The starting design was a 118-residue nanobody directed at an EF-hand domain-containing protein from Glomeraceae, or possibly one domain of it. It lay across a mostly helical surface, engaging it with all three CDRs and part of the framework.

Target sequence: MSLNNNNISNDDENFLKDFLKDFYRQIIKIENYKKIENILIDWIKDYFIIKEKNSLMILQLMENHEEKENWFSSLIGFFYEFDIDDNNIMDKNKSLNFYLLSINNYKDKKLNSMYQLLNIIISKYLLSFYYYKDIISL

Starting design: QVQLVESGGGLVQAGGSLRLSCVVSGSVSSDDLFGWYRQAPGKQRELVAAITSIDFTEYVDSVKGRFTISKDNAKKTVYLQMNSLKPEDTADYFCNLFDFDDPDYEVWGQGTQVTVSS

Here is the predicted structure of the unmutated complex.
């Protein structure tokens, strides 16, 4: 067993949960679908400035979290789609795989947290814009 | 101070239909997330359906195409229409509200029993 998320602080855990919830709340408020990606990118940048967080460190916290696939795959996918703060991490195939992971990974595991439901909803929403861009580019 | 009261459960033959209602009392945020869950004897509670404030819906695979979640904001009511019922759908059904202003707070109803006879 790797030494794993046992060392994540309660403050870091609460931050990740709040970030997921606040990102969801941003998605449901946006009415201008043409600008939604830029609005979300700008919101994340401001959110991390206000919270005094580093985007690459937050990505690492999510990727090392024990509920990475069930709670955070949508956010991880978004970071790889748009390379928040220009860290040169953009990988659109990895992004797509993470969005699909949350959608396809419903198993005989019981839903024991609303964070899993939020993750699925966010992934479906983000994936719809992924395909919408392809249609419009034609 | 939000309360959820379910109704509409009962005994029904396989292939039949029921409509569950969840009446919401109190103030509800514009970004609240509602769900129907069920718990069969000896099993863990599981998600059946959820609906967002923007009418985005999610269903567990076993009920897709048979169950429909909806809401009526004027009546402050969330519905679960259950068609083509199977004995496997027998459970206590619970309405749930996730309150985003209180990160550790979920509101649950007392549940309504659905029994589907073969």
């Amino acid at each position: 067993m790797s030494l794993n998320n046992n060392n994540i602080s309660n403050d870091d855990e609460n931050f990740l949960k709040d970030f997921l919830k606040d990102f969801y709340r941003q998605i449901i408020k946006i009415e201008n679908y043409k600008k939604i990606e830029n609005i979300l990118i700008d919101w994340i940048k401001d959110y991390f400035i206000i919270k005094e967080k580093n985007s690459l460190m937050i990505l690492q916290l999510m990727e090392n979290h024990e509920e990475k696939e069930n709670w955070f795959s949508s956010l991880i996918g978004f970071f790889y789609e748009f390379d928040i703060d220009d860290n040169n991490i953009m990988d659109k195939n990895k992004s797509l795989n993470f969005y699909l992971l949350s959608i396809n990974n419903y198993k005989d595991k019981k839903l024991n947290s609303m964070y899993q439901l939020l993750n699925i909803i966010i992934s479906k929403y983000l994936l719809s814009f992924y395909y919408y861009k392809d249609i419009i580019s034609l | 101070q939000v309360q959820l009261v379910e109704s509409g459960g009962g005994l029904v033959q396989a292939g039949g239909s029921l409509r569950l209602s969840c009446v919401v009392s109190g103030s509800v945020s514009s970004d609240d997330l509602f769900g129907w869950y069920r718990q069969a004897p000896g099993k863990q509670r599981e998600l059946v359906a959820a609906i967002t404030s923007i009418d985005f819906t999610e269903y567990v695979d076993s009920v897709k195409g048979r169950f429909t979640i909806s809401k009526d904001n004027a009546k402050k009511t969330v519905y679960l229409q259950m068609n083509s019922l199977k004995p496997e759908d027998t459970a206590d059904y619970f309405c749930n509200l996730f309150d985003f202003d209180d990160p550790d707070y979920e509101v649950w109803g007392q549940g309504t029993q659905v029994t589907v006879s073969s």

All structures and outcomes here were computed, and none was tested by experiment. Numbering is sequential along each chain, not by an antibody scheme.

The binder's Leu33, Ala50, Thr52, Phe56 and Phe98 covered a hydrophobic patch formed by the target's Met114, Leu117 and Ile121. Its Phe100 lay against a neighbouring helix, where its Asp31 and Asp101 formed salt bridges with the target's Arg25. Each round mutated the best design so far, called the template.

The first round changed Leu33 to Glu in CDR1, where the leucine had rested on the target's Leu117. Predicted affinity decreased sharply. No reliable pose emerged, probably because burying a carboxylate against hydrophobic side chains strips it of water without supplying a partner.

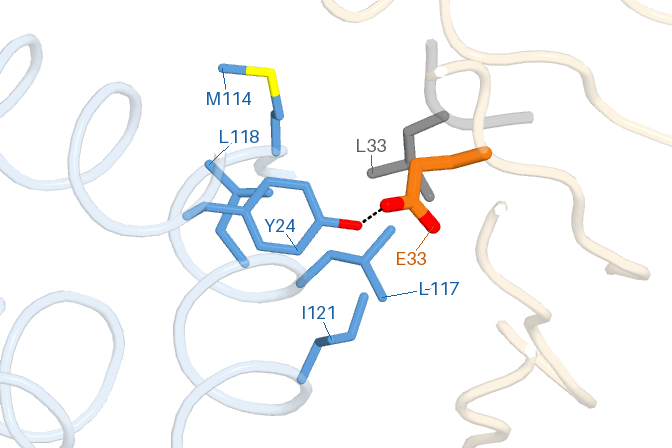
Leu33 to Glu near the target's Met114, Leu117 and Leu118, with the old side chain gray, the new one orange and target residues blue. Only one of the repeated predictions is pictured each time, with dashes for its possible hydrogen bonds; only those that persist from model to model count as bonds in the text.

The second round combined Thr52 to Leu in CDR2 with Phe100 to Leu in CDR3. The threonine had touched the target's Tyr24 and Ile121, and the phenylalanine its Lys21, Tyr24, Arg25 and Leu118. The modelled interface bound worse. Leu52 kept only Tyr24, while Leu100 lost Lys21 and Leu118 but made a backbone hydrogen bond to Arg25. Thinner packing may have been responsible, though neither mutation could be blamed individually.

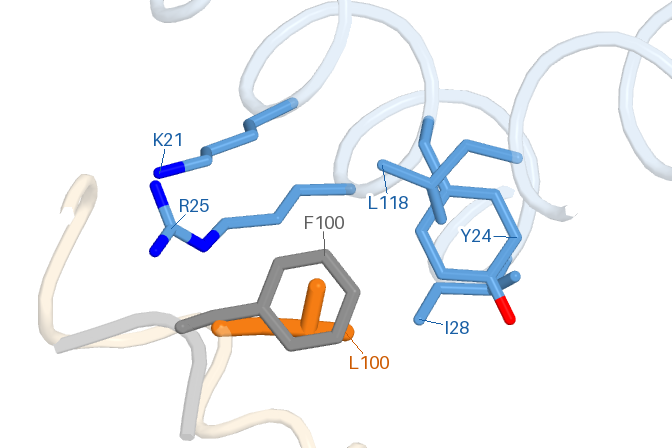
Phe100 to Leu beside the target's Lys21, Tyr24, Arg25 and Leu118.

The third round made Leu33 to Tyr, Ile54 to Val and Phe98 to Trp. The old residues had contacted, respectively, the target's Leu117, its Ile28, and its Lys21 and Met114. Together the mutations were predicted to hinder binding. Tyr33 hydrogen-bonded to Tyr24 and spread over the hydrophobic patch, Val54 retained Ile28, and Trp98 left Lys21 to lie on Ser113, Met114 and Leu117. The larger rings may have crowded the interface despite their added contacts.

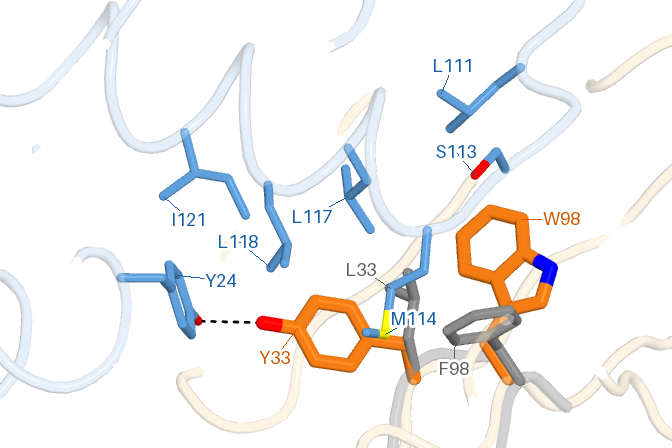
Leu33 to Tyr and Phe98 to Trp near the target's Tyr24, Met114 and Leu117, with the old binder laid onto the new pose.

The fourth round introduced Phe98 to Met and Glu106 to Met in CDR3. The phenylalanine had lain on the target's Lys21 and Met114, while the glutamate only grazed Met114. The variant tied with the template on predicted affinity. Both methionines packed against Met114, and Met98 traded Lys21 for Leu118, apparently an even exchange of nonpolar contact.

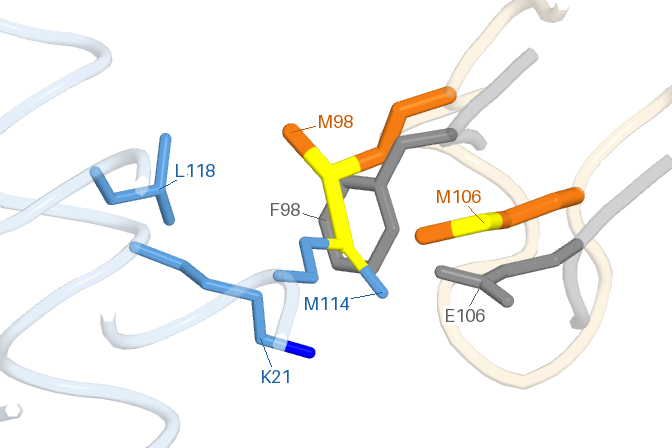
Phe98 to Met and Glu106 to Met with the target's Lys21, Met114 and Leu118.

The fifth round paired Leu33 to Lys with Phe56 to Leu, replacing residues that had touched the target's Leu117 and its Ile121 and Lys124, respectively. Binding was expected to be greatly diminished. The variant found no dependable pose. The resemblance to the first round suggested that position 33 tolerated neither sign of charge, although Leu56 may have contributed.

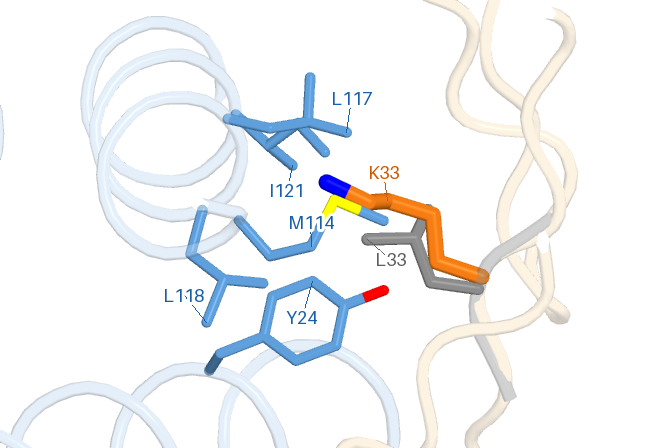
Leu33 to Lys near the target's Met114, Leu117 and Leu118, with the variant laid onto the earlier design's pose.

The sixth round tested Phe100 to Val and Glu106 to Pro. The ring had reached the target's Lys21, Tyr24, Arg25 and Leu118, whereas the glutamate had scarcely met Met114. Predicted affinity was maintained. Val100 lost only Leu118, and Pro106 made no stable contact, but the binder's Pro103 now touched Met114. Position 100 apparently did not require an aromatic ring.

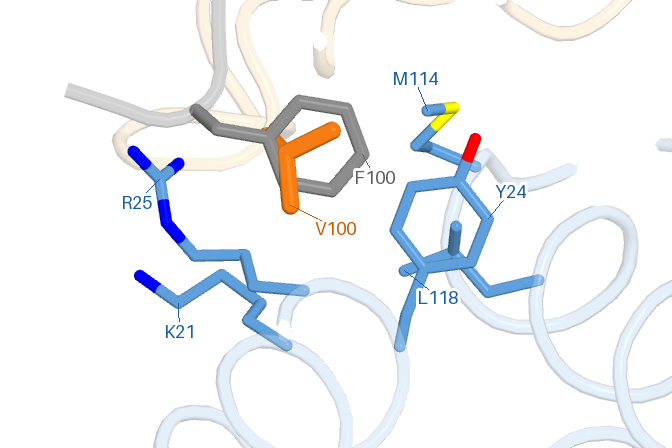
Phe100 to Val with the target's Lys21, Tyr24, Arg25 and Leu118.

The seventh round brought Ile54 to Ser, Phe56 to Asn and Asn96 to Ile. Ile54 had lain against the target's Ile28 and Phe56 against its Ile121 and Lys124, while Asn96 had no consistent partner. The modelled interface bound no differently. Ser54 just brushed Ile28 and Tyr125, Asn56 hydrogen-bonded to Tyr125, and Ile96 stayed uninvolved. At this edge of the site, a polar contact may have compensated for lost packing.

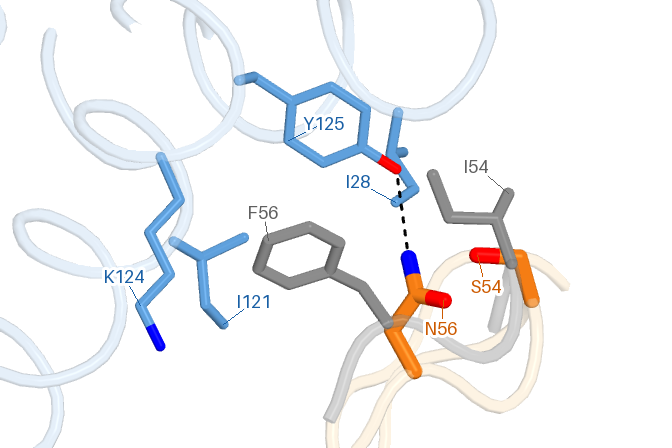
Ile54 to Ser and Phe56 to Asn near the target's Ile28, Ile121 and Tyr125.

The eighth round changed Asp31 to Phe, removing a residue that had paired with the target's Arg25 and touched its Ile28. The mutation was predicted to be binding-neutral. Phe31 found no lasting contact, but the binder's Asp32 took over the salt bridge and its Ser30 hydrogen-bonded to Arg25, which probably covered the loss.

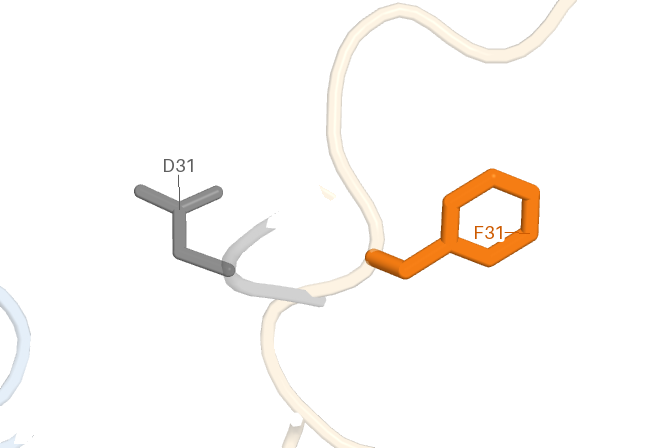
Asp31 to Phe, with the old binder laid onto the new pose and no target residue close enough to draw.

The ninth round joined Phe100 to Leu with Asp101 to Gly. Phe100 had packed on the target's Lys21, Tyr24, Arg25 and Leu118, and Asp101 had formed a salt bridge with Arg25. The variant won on predicted affinity and became the template. Leu100 kept all but Leu118 and added a backbone hydrogen bond to Arg25, which Gly101 hardly touched. The binder's Asp104 gained a salt bridge with the target's Lys21. Since Leu100 had also appeared in the weaker second-round variant, its value seemed to depend on context, and glycine may have let the loop settle.

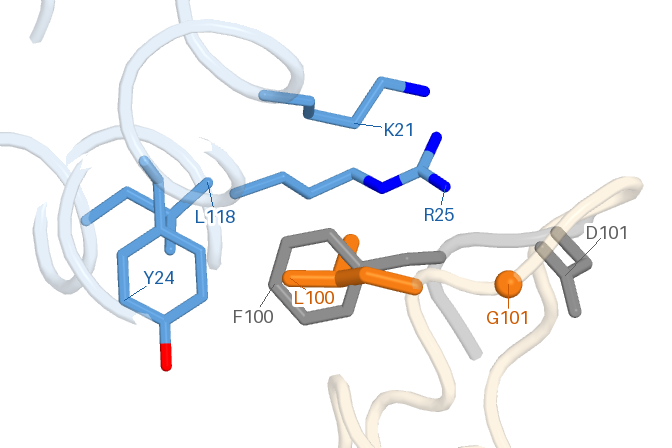
Phe100 to Leu and Asp101 to Gly beside the target's Lys21, Tyr24 and Arg25.

The tenth round made Asp99 to Ser, Gly101 to Ser and Asp104 to Asn. Asp99 had lacked a steady partner, Gly101 had skimmed the target's Arg25, and Asp104 had paired with its Lys21. Binding was expected to improve, and all three mutations were carried forward. The pose shifted, with Ser99 making a backbone hydrogen bond to Lys21, Ser101 remaining marginal, and Asn104 hydrogen-bonding to the target's Asn14 and Lys17. Neutral polar groups may have suited this helix better than acids, since it carries Asp18 and Asp22 among its basic residues.

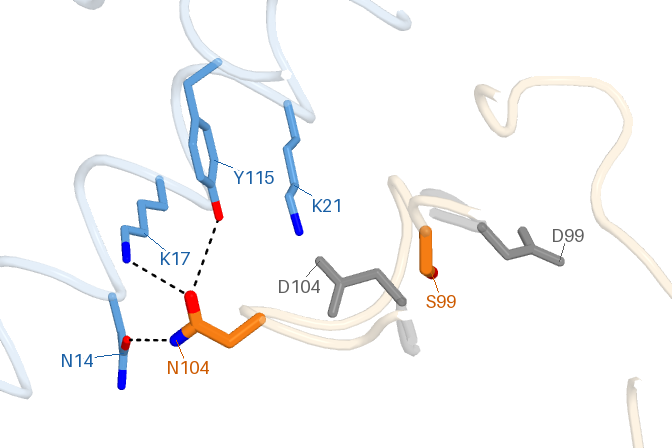
Asp99 to Ser and Asp104 to Asn near the target's Asn14, Lys17 and Lys21, with the old binder laid onto the new pose.

The eleventh round changed Asp102 to Arg, at a position that had made a backbone hydrogen bond to the target's Lys21. Predicted affinity increased, and the mutation entered the template. Arg102 made only glancing contact with Lys21, so the contacts did not explain the gain. A further reduction in the negative charge of CDR3 was one possibility.

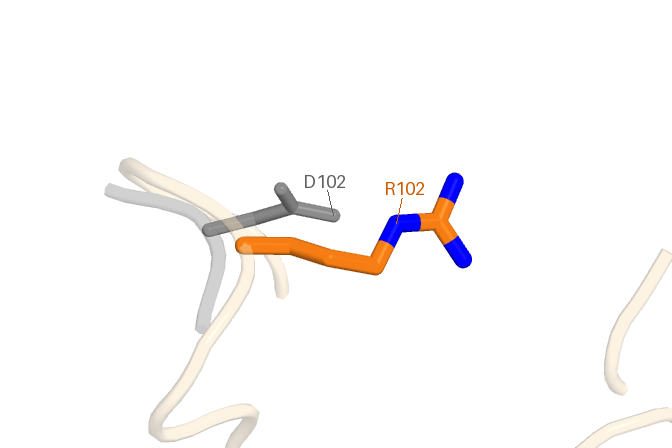
Asp102 to Arg, with no target residue near enough to be drawn.

The twelfth round changed Gly35 to Pro, where the glycine had only just reached the target's Met114. The modelled interface bound worse. Pro35 packed against Met114, but the binder's Asn104 lost its hydrogen bond to the target's Asn14. Proline restricts the backbone and lacks an amide hydrogen, so it may have disturbed the strand supporting the interface.

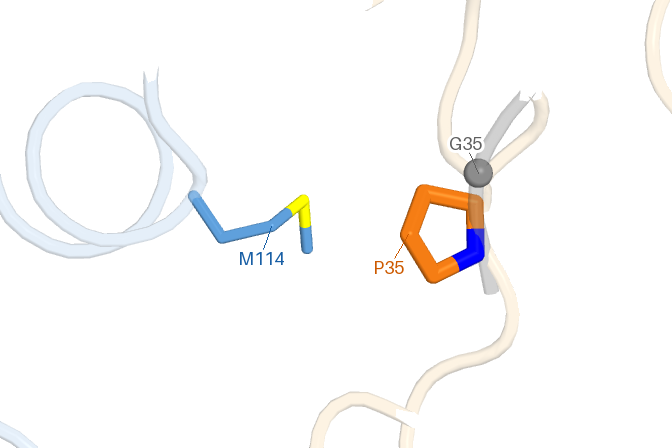
Gly35 to Pro next to the target's Met114.

The thirteenth round combined Thr52 to Leu with Phe56 to Arg. In this template the threonine lay loosely by the target's Tyr24, Leu117 and Ile121, and the phenylalanine contacted its Leu117, Ile121 and Lys124. The pair was predicted to help binding and was kept. Leu52 packed on Leu117 and Ile121, while Arg56 retained Ile121 and hydrogen-bonded to Tyr125. The binder's framework Tyr37 also engaged the target's Asn112, Ser113 and Met114 backbone. Leu52 had reached only Tyr24 in the second round, so the shifted pose or its new neighbour probably allowed a better fit.

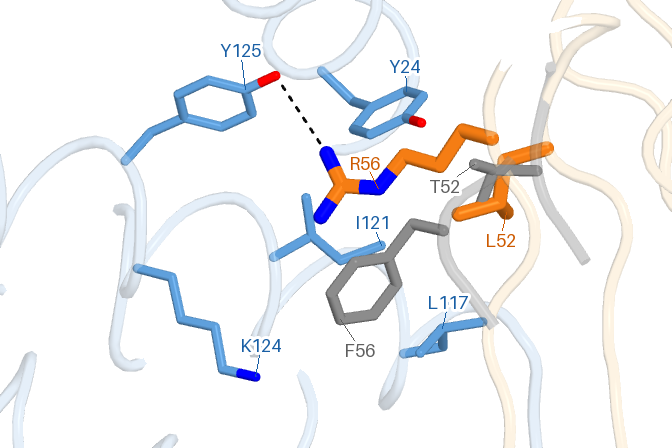
Thr52 to Leu and Phe56 to Arg with the target's Leu117, Ile121 and Tyr125.

The fourteenth round changed Gly35 to Ser, again replacing a slight contact with the target's Met114. The variant tied on predicted affinity, leaving the template unchanged. Ser35 touched Met114 just as lightly, and the loss of the binder's Ala50 contact with Met114 and Arg56 bond to Tyr125 had no evident cost. A small side chain with a normal backbone was apparently tolerated.

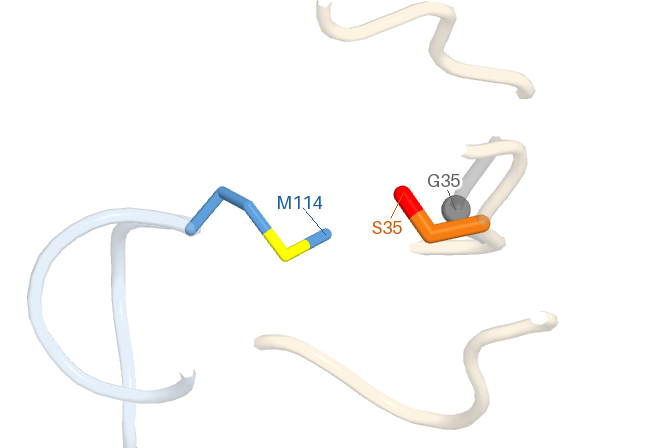
Gly35 to Ser next to the target's Met114.

The fifteenth round paired Phe98 to Tyr with Asn104 to Thr. Phe98 had sat among the target's Lys21, Met114, Tyr115 and Leu118, while Asn104 hovered near its Asn14, Lys17, Asp18, Lys21 and Tyr115. Binding was expected to be greatly diminished. Tyr98 kept the same partners and Thr104 hydrogen-bonded to Asp18, although the binder's Tyr37 lost Asn112 and its Leu100 lost Lys21. These contacts hardly accounted for so large a drop. Burial of the tyrosine hydroxyl was a plausible cause, but it was not tested alone.

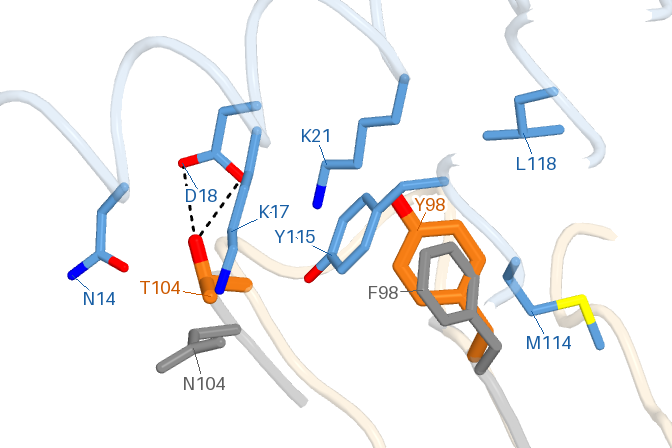
Phe98 to Tyr and Asn104 to Thr among the target's Asn14, Asp18, Lys21, Met114 and Tyr115.

The best design was therefore that of the thirteenth round, carrying Leu52, Arg56, Ser99, Leu100, Ser101, Arg102 and Asn104. It was predicted to bind far better than the start, through a confidently modelled interface.

Final design: QVQLVESGGGLVQAGGSLRLSCVVSGSVSSDDLFGWYRQAPGKQRELVAAILSIDRTEYVDSVKGRFTISKDNAKKTVYLQMNSLKPEDTADYFCNLFSLSRPNYEVWGQGTQVTVSS

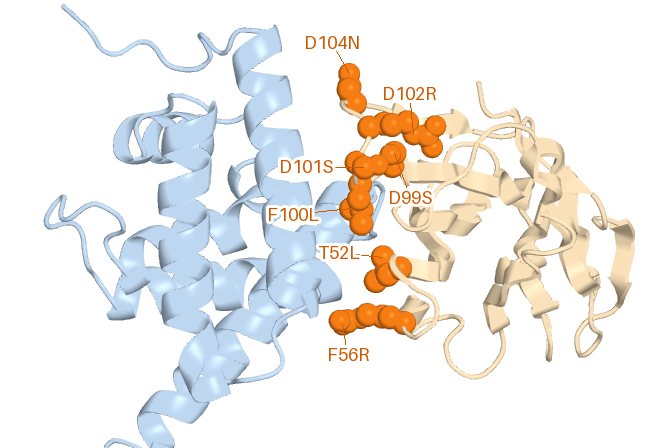
The final complex, with the target pale blue, the binder pale orange and side chains that differ from the start as orange spheres.

Overall, the predictions favored nonpolar cover for the target's Met114, Leu117, Leu118 and Ile121, supplied by leucines at binder positions 33 and 52 and phenylalanine at 98. Against the target's Lys21, Tyr24 and Arg25, they favored leucine at binder position 100 in a less acidic CDR3, with Ser99 and Arg102 hydrogen-bonding to Lys21 through the backbone. The edges suited polar residues, with the binder's Arg56 reaching Tyr125 and an aspartate in CDR1 pairing with Arg25. The framework's Tyr37, Glu46 and Leu47 held the target's loop from Lys110 to Ser113. The predictions argued against charge at binder position 33 and proline at 35 and, less certainly because other mutations accompanied them, against tyrosine at 33 and tyrosine or tryptophan at 98.